The target is prefoldin subunit 6, from fungi.

Target sequence: MSAPSVDLQAASAEYQKLQLELANTIEGRQRLEAQLSENEAVKKEFEQLTQENTVYKLLGPVLVKQDQADAKANVNKRLEFIQSEIKRLEGQLKELQSKQEKKKQEVGF

Starting binder sequence: QAFVVVDGDNLRLYLQYGGHQIEIEIRDGDPVVYIYDDSRDPIDVKVLMPTNDDDDVLFWVIVGPASDQ

Backbone model:
């Protein structure tokens, strides 16, 4: 039985890669959380709409009048997407943290 | 009734609502609203610019009579 050998240069490089992936994933989650908060504010404004209000959306170089029901549906779908992306990133964070702890033990002995 | 003029350094938006001409200028990421009033009926203009990471510009304008609240 031979003792396991660890390529410390390769293990250290992989540990540093995991650190970068973690930092990027955390930053991405923070951006999505800000998007969530801001789109929730849009939804709140849309809940105050009356029939006397006109809603426009910027589409390319043009402001386009939007049906209020369609505007509300658009914001709700965007909120659902943002929420699902946050959940996905939370799962990724757990997985990366597990891999990082495992690789840290390999490097640190 | 609504049209957009893109100035290469700034975004400027022009629309008409109920006899009002409305100009919206994005200045340092903040909207500045000008209302050129051909009517004495007051209006409210709200500009909503939620942050996003993609190429889509998410930009809503709500126009209507002024709120009494």
């Amino acid at each position: 039985m031979s003792a396991p050998s660890v390529d410390l240069q390769a293990a250290s490089a992989e540990y540093q890669k995991l650190q970068l992936e973690l930092a990027n994933t955390i930053e991405g989650r923070q951006r999505l959380e800000a998007q969530l908060s801001e789109n929730e504010a849009v939804k709140k404004e849309f809940e105050q709409l009356t029939q006397e209000n006109t809603v426009y959306k910027l589409l390319g170089p043009v402001l386009v009048k939007q049906d209020q029901a369609d505007a509300k549906a658009n914001v709700n779908k965007r909120l659902e997407f943002i929420q699902s992306e946050i959940k996905r990133l939370e799962g990724q964070l757990k997985e990366l943290q597990s891999k990082q702890e495992k690789k840290k033990q390999e490097v640190g002995f | 009734q609504a049209f957009v003029v893109v100035d290469g350094d700034n975004l400027r938006l022009y629309l008409q609502y109920g006899g009002h001409q409305i100009e919206i200028e994005i200045r340092d990421g903040d909207p500045v609203v000008y209302i050129y009033d051909d009517s004495r009926d007051p209006i409210d203009v709200k500009v909503l610019m939620p942050t996003n990471d993609d190429d889509d510009v998410l930009f809503w304008v709500i126009v209507g009579p002024a709120s009494d609240q």

All structures and binding effects here were computed, and it would take experiments to confirm them.

With V61Y introduced in the first round, the binder's predicted affinity fell sharply, and the starting design remained the parent. Position 61 lay on the binder's sixth strand, its backbone hydrogen-bonded to the target's Tyr56. Tyrosine kept that pairing and, like valine, touched the target's Tyr56 and Leu63. The binder's Asp53 lost its salt bridge to the target's Arg31, and the binder's Phe59 left the target's Leu63, so the bulky ring may have unsettled the wider fit.

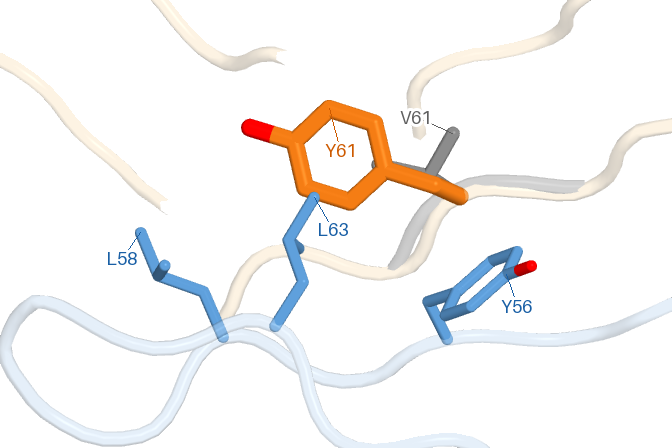
V61Y beside the target's Tyr56, Leu58 and Leu63, with the old side chain in gray, the new one in orange and target residues in blue. Throughout, dashed lines are the polar contacts of just the one model drawn; only those that persist from model to model count as bonds in the text.

In round 2's L48F+V57R variant, the modelled bond with the target was about as strong as the parent's. On the binder's fifth strand, Phe48 added the target's Ala41 to leucine's helical partners, Val42 and Glu45. The binder's Arg57 rested against the target's Leu58, which valine had only grazed. Meanwhile the binder's Pro50 and Ile62 lost some packing, perhaps cancelling the gains. Neither edit was kept.

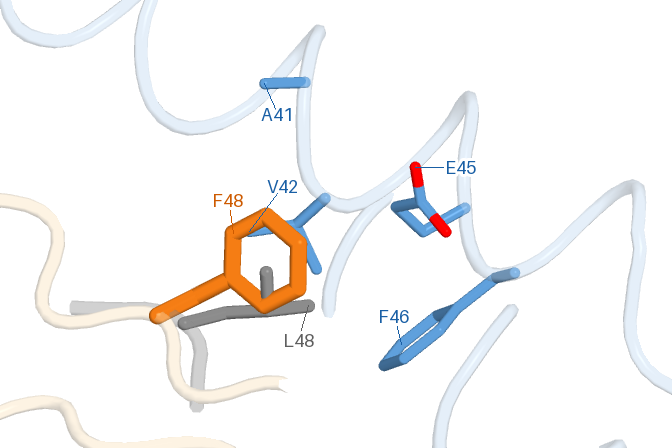
L48F with the target's Ala41, Val42, Glu45 and Phe46.

P50V, in round 3, had no clear effect on predicted binding and was set aside. Proline, on the binder's fifth strand, had lain against the target's Glu38, Asn39 and Val42. Valine held the first two, while the binder's Trp60 picked up the target's Val42. The binder's Asp53 also traded its salt bridge from the target's Arg31 to Arg78, so contacts seemed mostly to be redistributed.

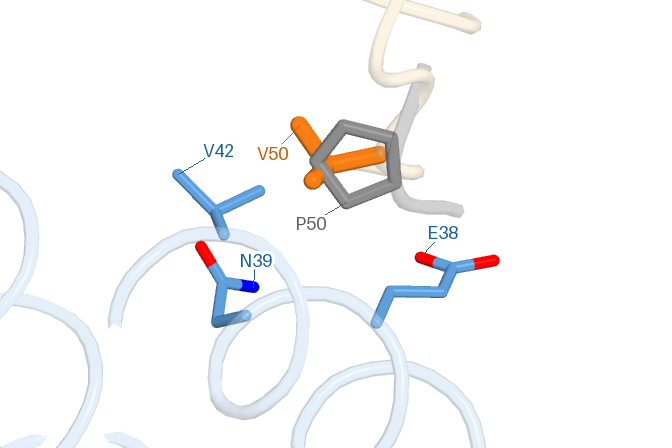
P50V facing the target's Glu38, Asn39 and Val42.

Round 4 set D54Y+V61I against the parent, and its computed binding came out stronger. The binder's Asp54, in a loop, had lacked a lasting partner. Tyrosine there hydrogen-bonded to the target's Gln35 and nestled against its Arg78, Phe81 and Ile82, a mixed surface suited to a ring with a polar tip. The binder's Asn52 and Asp55 gained hydrogen bonds too. Ile61 preserved the backbone pairing with the target's Tyr56, though it lost valine's side-chain packing. Neither edit was tried alone, so the credit could not be divided. This variant became the parent.

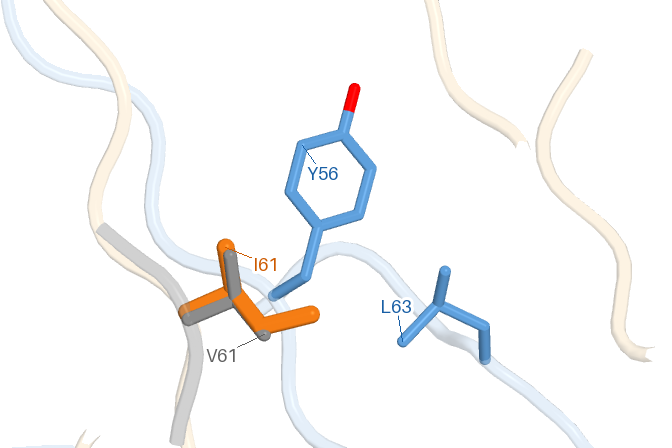
V61I alongside the target's Tyr56 and Leu63.

The effect of round 5's Y17V+V63T was a drop in expected binding, and both edits were discarded. From the binder's second strand, Tyr17 had hydrogen-bonded to the backbone of the target's Glu52 and leaned on its Thr54. Valine, short and without a hydroxyl, merely brushed the target's Tyr56. The binder's Thr63 retained valine's contacts. That made position 17 the likelier cause, although the pair left it unproven.

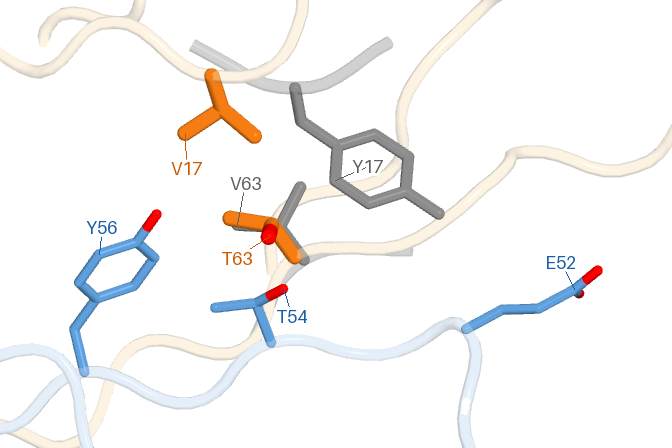
V63T and Y17V near the target's Glu52, Thr54 and Tyr56.

When round 6 introduced V63I, predicted affinity held steady, and the parent stayed. Like valine, this sixth-strand isoleucine made backbone hydrogen bonds to the target's Asn53 and Thr54 and touched its Tyr56. Both side chains branch close to the backbone and suit strands, and the extra carbon found no new partner.

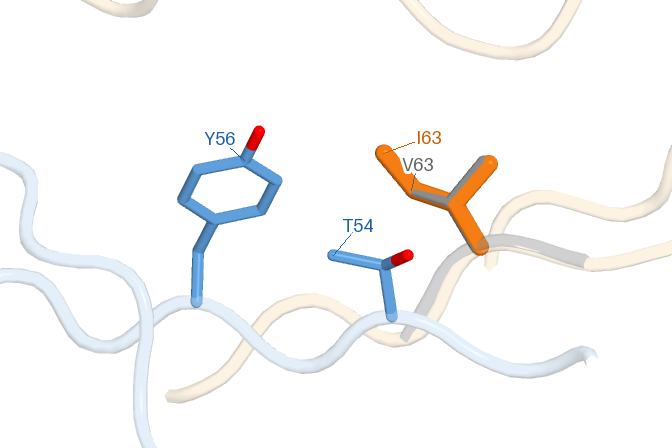
V63I next to the target's Thr54 and Tyr56.

In the V4R+P65N variant of round 7, the modelled bond was far weaker than the parent's, and the pair was dropped. Val4, on the binder's first strand, had touched the target's Leu63. Arginine instead lay along the target's Pro61 and hydrogen-bonded to the backbone at Gly60 and Pro61. The binder's Asn65 exchanged proline's packing against the target's Glu52 for a backbone hydrogen bond to its Asn53. Polar groups pay to shed water, so the new bonds may not have repaid the lost packing, but either edit could have been responsible.

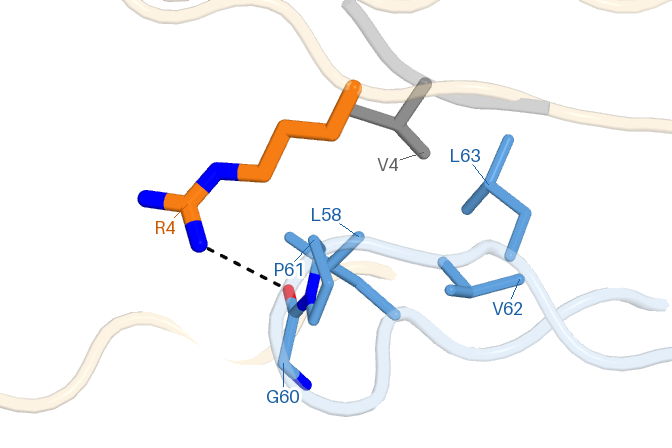
V4R among the target's Leu58, Gly60, Pro61, Val62 and Leu63.

F59Y, in round 8, proved neutral for predicted binding and was not adopted. On the binder's sixth strand, phenylalanine and tyrosine both paired with the backbone of the target's Leu58 and lay against that residue. The added hydroxyl found no hydrogen-bond partner on the target.

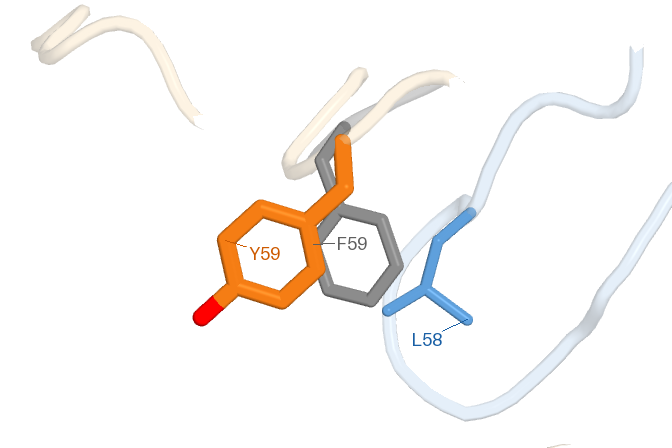
F59Y against the target's Leu58.

Round 9 compared F59I with the parent, and their computed binding was much alike, so Phe59 stayed. Isoleucine preserved both the pairing and the packing with the target's Leu58, while small gains and losses appeared elsewhere. Apparently this position did not need an aromatic ring.

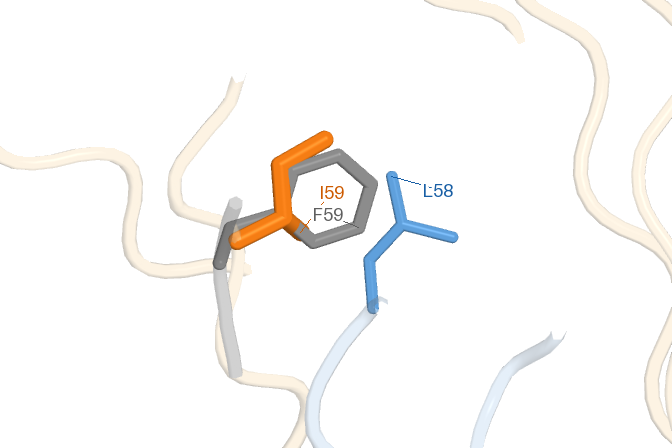
F59I with the target's Leu58.

The effect of W60Y in round 10 was to leave expected binding roughly where it was, and the parent was retained. Trp60 reached from the binder's sixth strand to the target's Val42, Phe46, Lys57, Asn74 and Arg78, and hydrogen-bonded to its Gln66. Tyrosine still touched the target's Val42, Phe46 and Lys57, and hydrogen-bonded to its Arg78 instead. A smaller ring with a polar group seemed able to do similar work between the target's helices and strands.

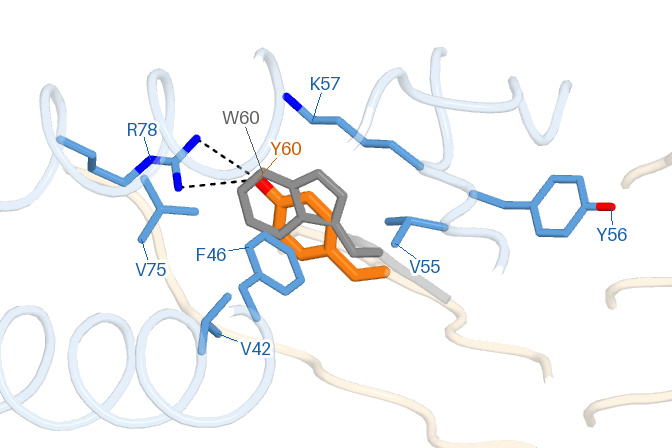
W60Y surrounded by the target's Val42, Phe46, Val55, Tyr56, Lys57, Val75 and Arg78.

With P50V introduced again in round 11, now on top of D54Y+V61I, predicted affinity rose. As before, valine kept the target's Glu38 and Asn39 and let go of its Val42. This time, the binder's Leu11 met the target's Pro61, and the binder's Leu13 settled against the target's Leu58 and Leu63. Valine suits a strand better than proline and may have let the sheet sit differently, but the local contacts did not explain why it helped only in this background. The variant became the new parent.

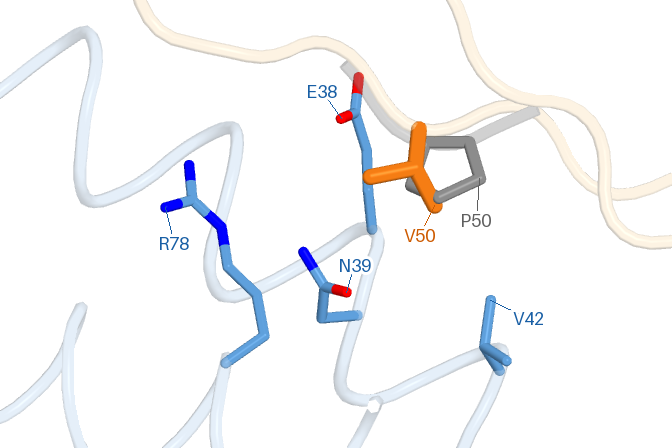
P50V with the target's Glu38, Asn39, Val42 and Arg78.

In round 12's L11I+V63I variant, the modelled bond matched the parent's, and neither edit was carried forward. On the binder's second strand, Ile11 gave up leucine's contact with the target's Pro61 and only skimmed its Leu58 and Gly60. The binder's Ile63 kept its backbone bonds and reached the target's Tyr56, which valine no longer did in this parent. The changes may have offset each other.

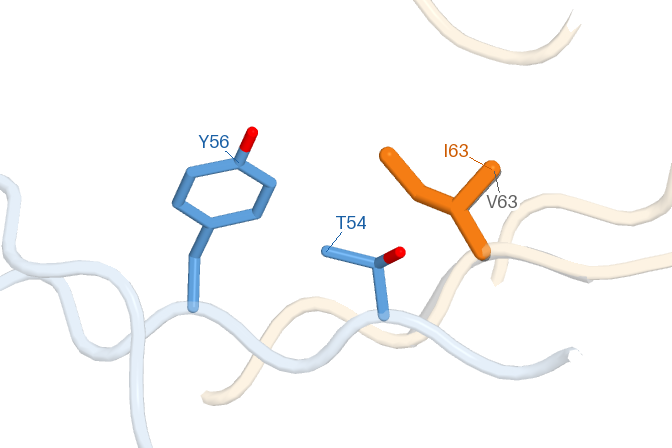
V63I beside the target's Thr54 and Tyr56.

V6F, in round 13, was unfavorable for predicted binding and was rejected. Val6, on the binder's first strand, had only just reached the target's Pro61, and phenylalanine made no lasting contact. The binder's Leu11 also lost the target's Pro61, and the binder's Ala2 lost the target's Tyr56. The ring may have disturbed its neighbors while offering nothing in return.

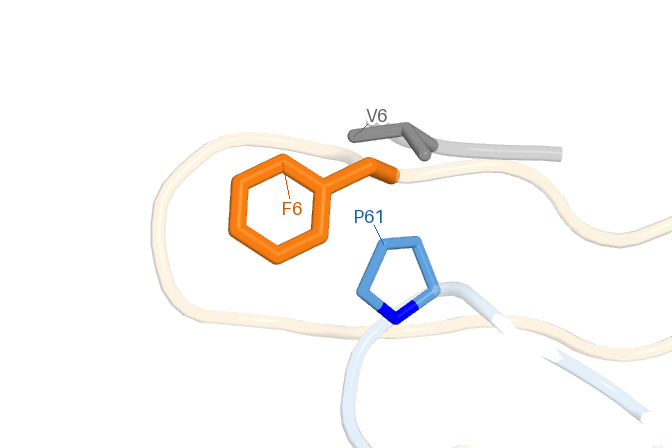
V6F near the target's Pro61.

Round 14 weighed L58I against the parent and found no real difference in computed binding, so the parent stood. The binder's Leu58, on its sixth strand, had touched the target's Lys57 and Leu59, and isoleucine touched only Lys57. The contact with the target's Leu59 seemed to matter little.

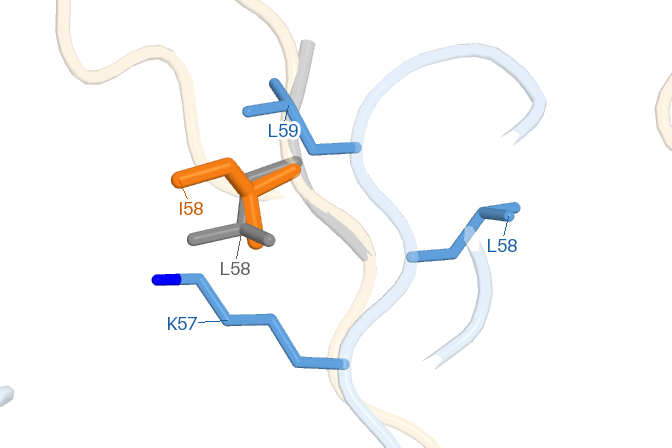
L58I by the target's Lys57, Leu58 and Leu59.

The effect of round 15's W60M was weaker expected binding, and tryptophan was kept. In this parent it spanned the target's Val42, Phe46, Val55, Lys57, Gln66, Ala71 and Val75. Methionine reached only Phe46 and Lys57, and the binder's Val50 came away from the target's Glu38 and Asn39. Given that tyrosine had been tolerated, the site appeared to need a broad ring, which a slim, flexible chain could not replace.

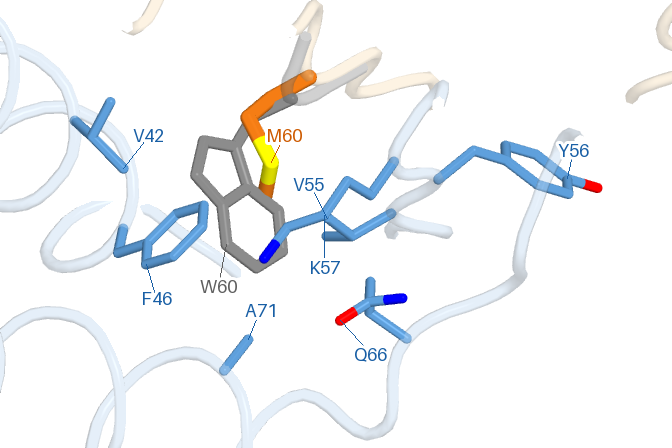
W60M amid the target's Val42, Phe46, Val55, Tyr56, Lys57, Gln66 and Ala71.

Once round 16 introduced K46M+F59V, predicted affinity declined, and the parent stayed. On the binder's fifth strand, Met46 still touched the target's Glu45 but, being uncharged, lost lysine's salt bridge to it. The binder's Val59 kept its pairing and packing with the target's Leu58. The salt bridge was a plausible cause, but the smaller valine could not be cleared, and the binder's Ala2, Val4 and Leu11 also lost contacts.

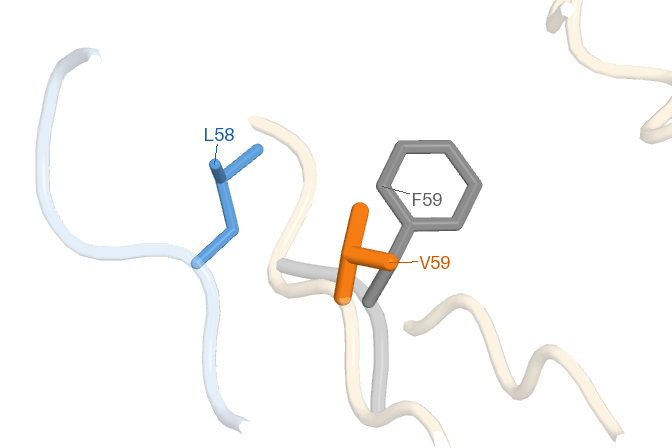
F59V facing the target's Leu58.

In the D55F+F59M variant of round 17, the modelled bond was weaker than the parent's, and both edits were left behind. Asp55, on the binder's sixth strand, had formed a salt bridge with the target's Arg31, whereas phenylalanine found no stable partner. The binder's Met59 preserved the contacts with the target's Leu58. Again a charge pair had gone, but again position 59 had changed and the binder's Ala2, Val4 and Leu11 had lost contacts, so the cause stayed open.

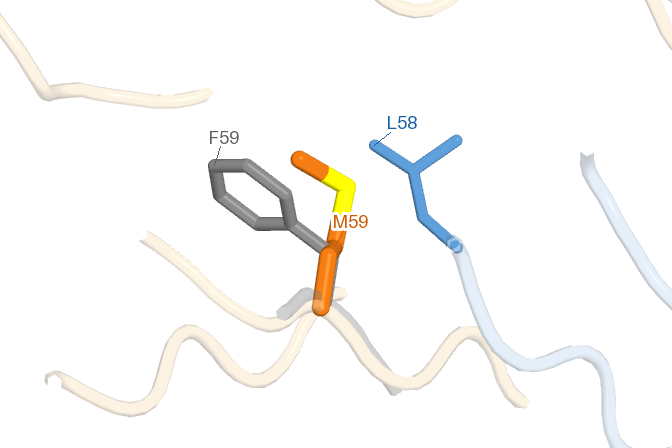
F59M alongside the target's Leu58.

I61K, in round 18, was strongly unfavorable for predicted binding and was discarded. The binder's Ile61 had paired with and rested against the target's Tyr56. With lysine, no reliable bound arrangement emerged, so there were no new contacts to read. Together with the tyrosine result, this suggested that the position needed a compact, nonpolar, strand-friendly side chain.

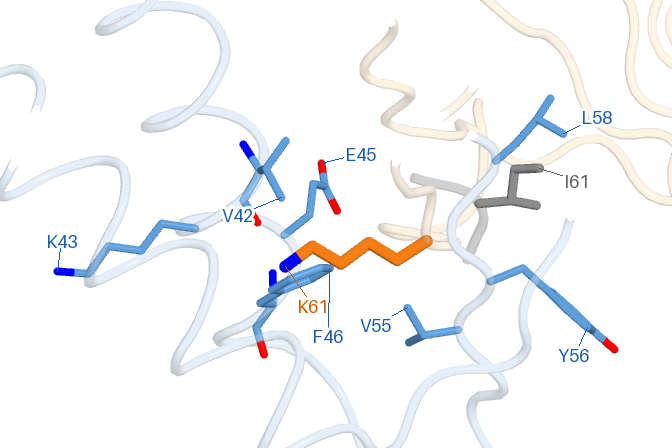
I61K laid onto the parent's pose, with the target's Val42, Lys43, Glu45, Phe46, Val55, Tyr56 and Leu58.

Round 19 set L13K against the parent, and its computed binding was far poorer, so the edit was not kept. From the binder's second strand, both leucine and lysine touched the target's Leu58 and Leu63, and a few contacts were even gained elsewhere. Contacts alone therefore did not explain the fall. The probable cost was placing a charge against an oily patch.

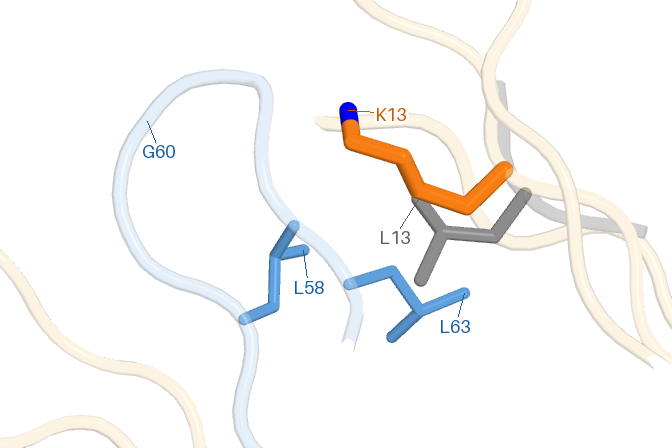
L13K with the target's Leu58, Gly60 and Leu63.

The best design overall was the round 11 parent, carrying P50V+D54Y+V61I. It had a confidently modelled interface and was predicted to bind better than the starting design, although its Tyr54 no longer showed the steady contacts seen in round 4.

Final binder sequence: QAFVVVDGDNLRLYLQYGGHQIEIEIRDGDPVVYIYDDSRDPIDVKVLMVTNDYDDVLFWIIVGPASDQ

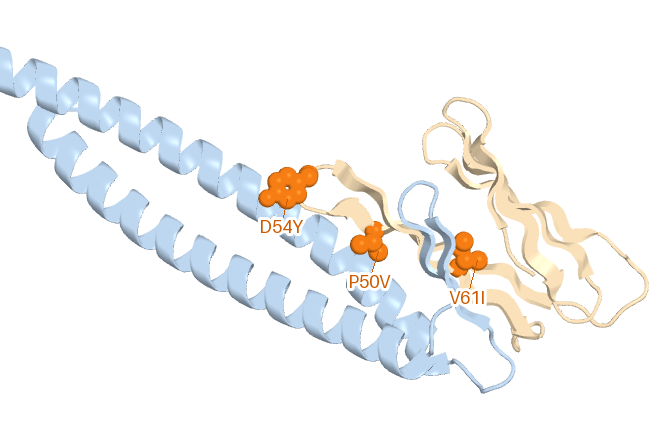
The final complex, with the target in pale blue, the binder in pale orange and the side chains that differ from the start as orange spheres.

For this target, the predictions favor a binder strand that pairs, through positions 59, 61 and 63, with the backbone of the target's Leu58, Tyr56 and Thr54. Binder position 61 suits isoleucine or valine, and 60 suits a broad aromatic, tryptophan or tyrosine, against the target's Val42, Phe46 and Lys57. Leucine at binder position 13 covers the target's Leu58 and Leu63, and valine at 50 is favored in the company of D54Y+V61I. There is latitude at 59 for phenylalanine, tyrosine or isoleucine, at 63 for valine or isoleucine, and at 58 for leucine or isoleucine.

More tentatively, because they changed only in paired edits, the predictions favor keeping the binder's Val4, Pro65 and hydrogen-bonding Tyr17, along with its Lys46 and Asp55 opposite the target's Glu45 and Arg31. On the binder, they argue against lysine at 13 or 61, a bulky ring at 6 or 61, and a slim chain in place of the ring at 60.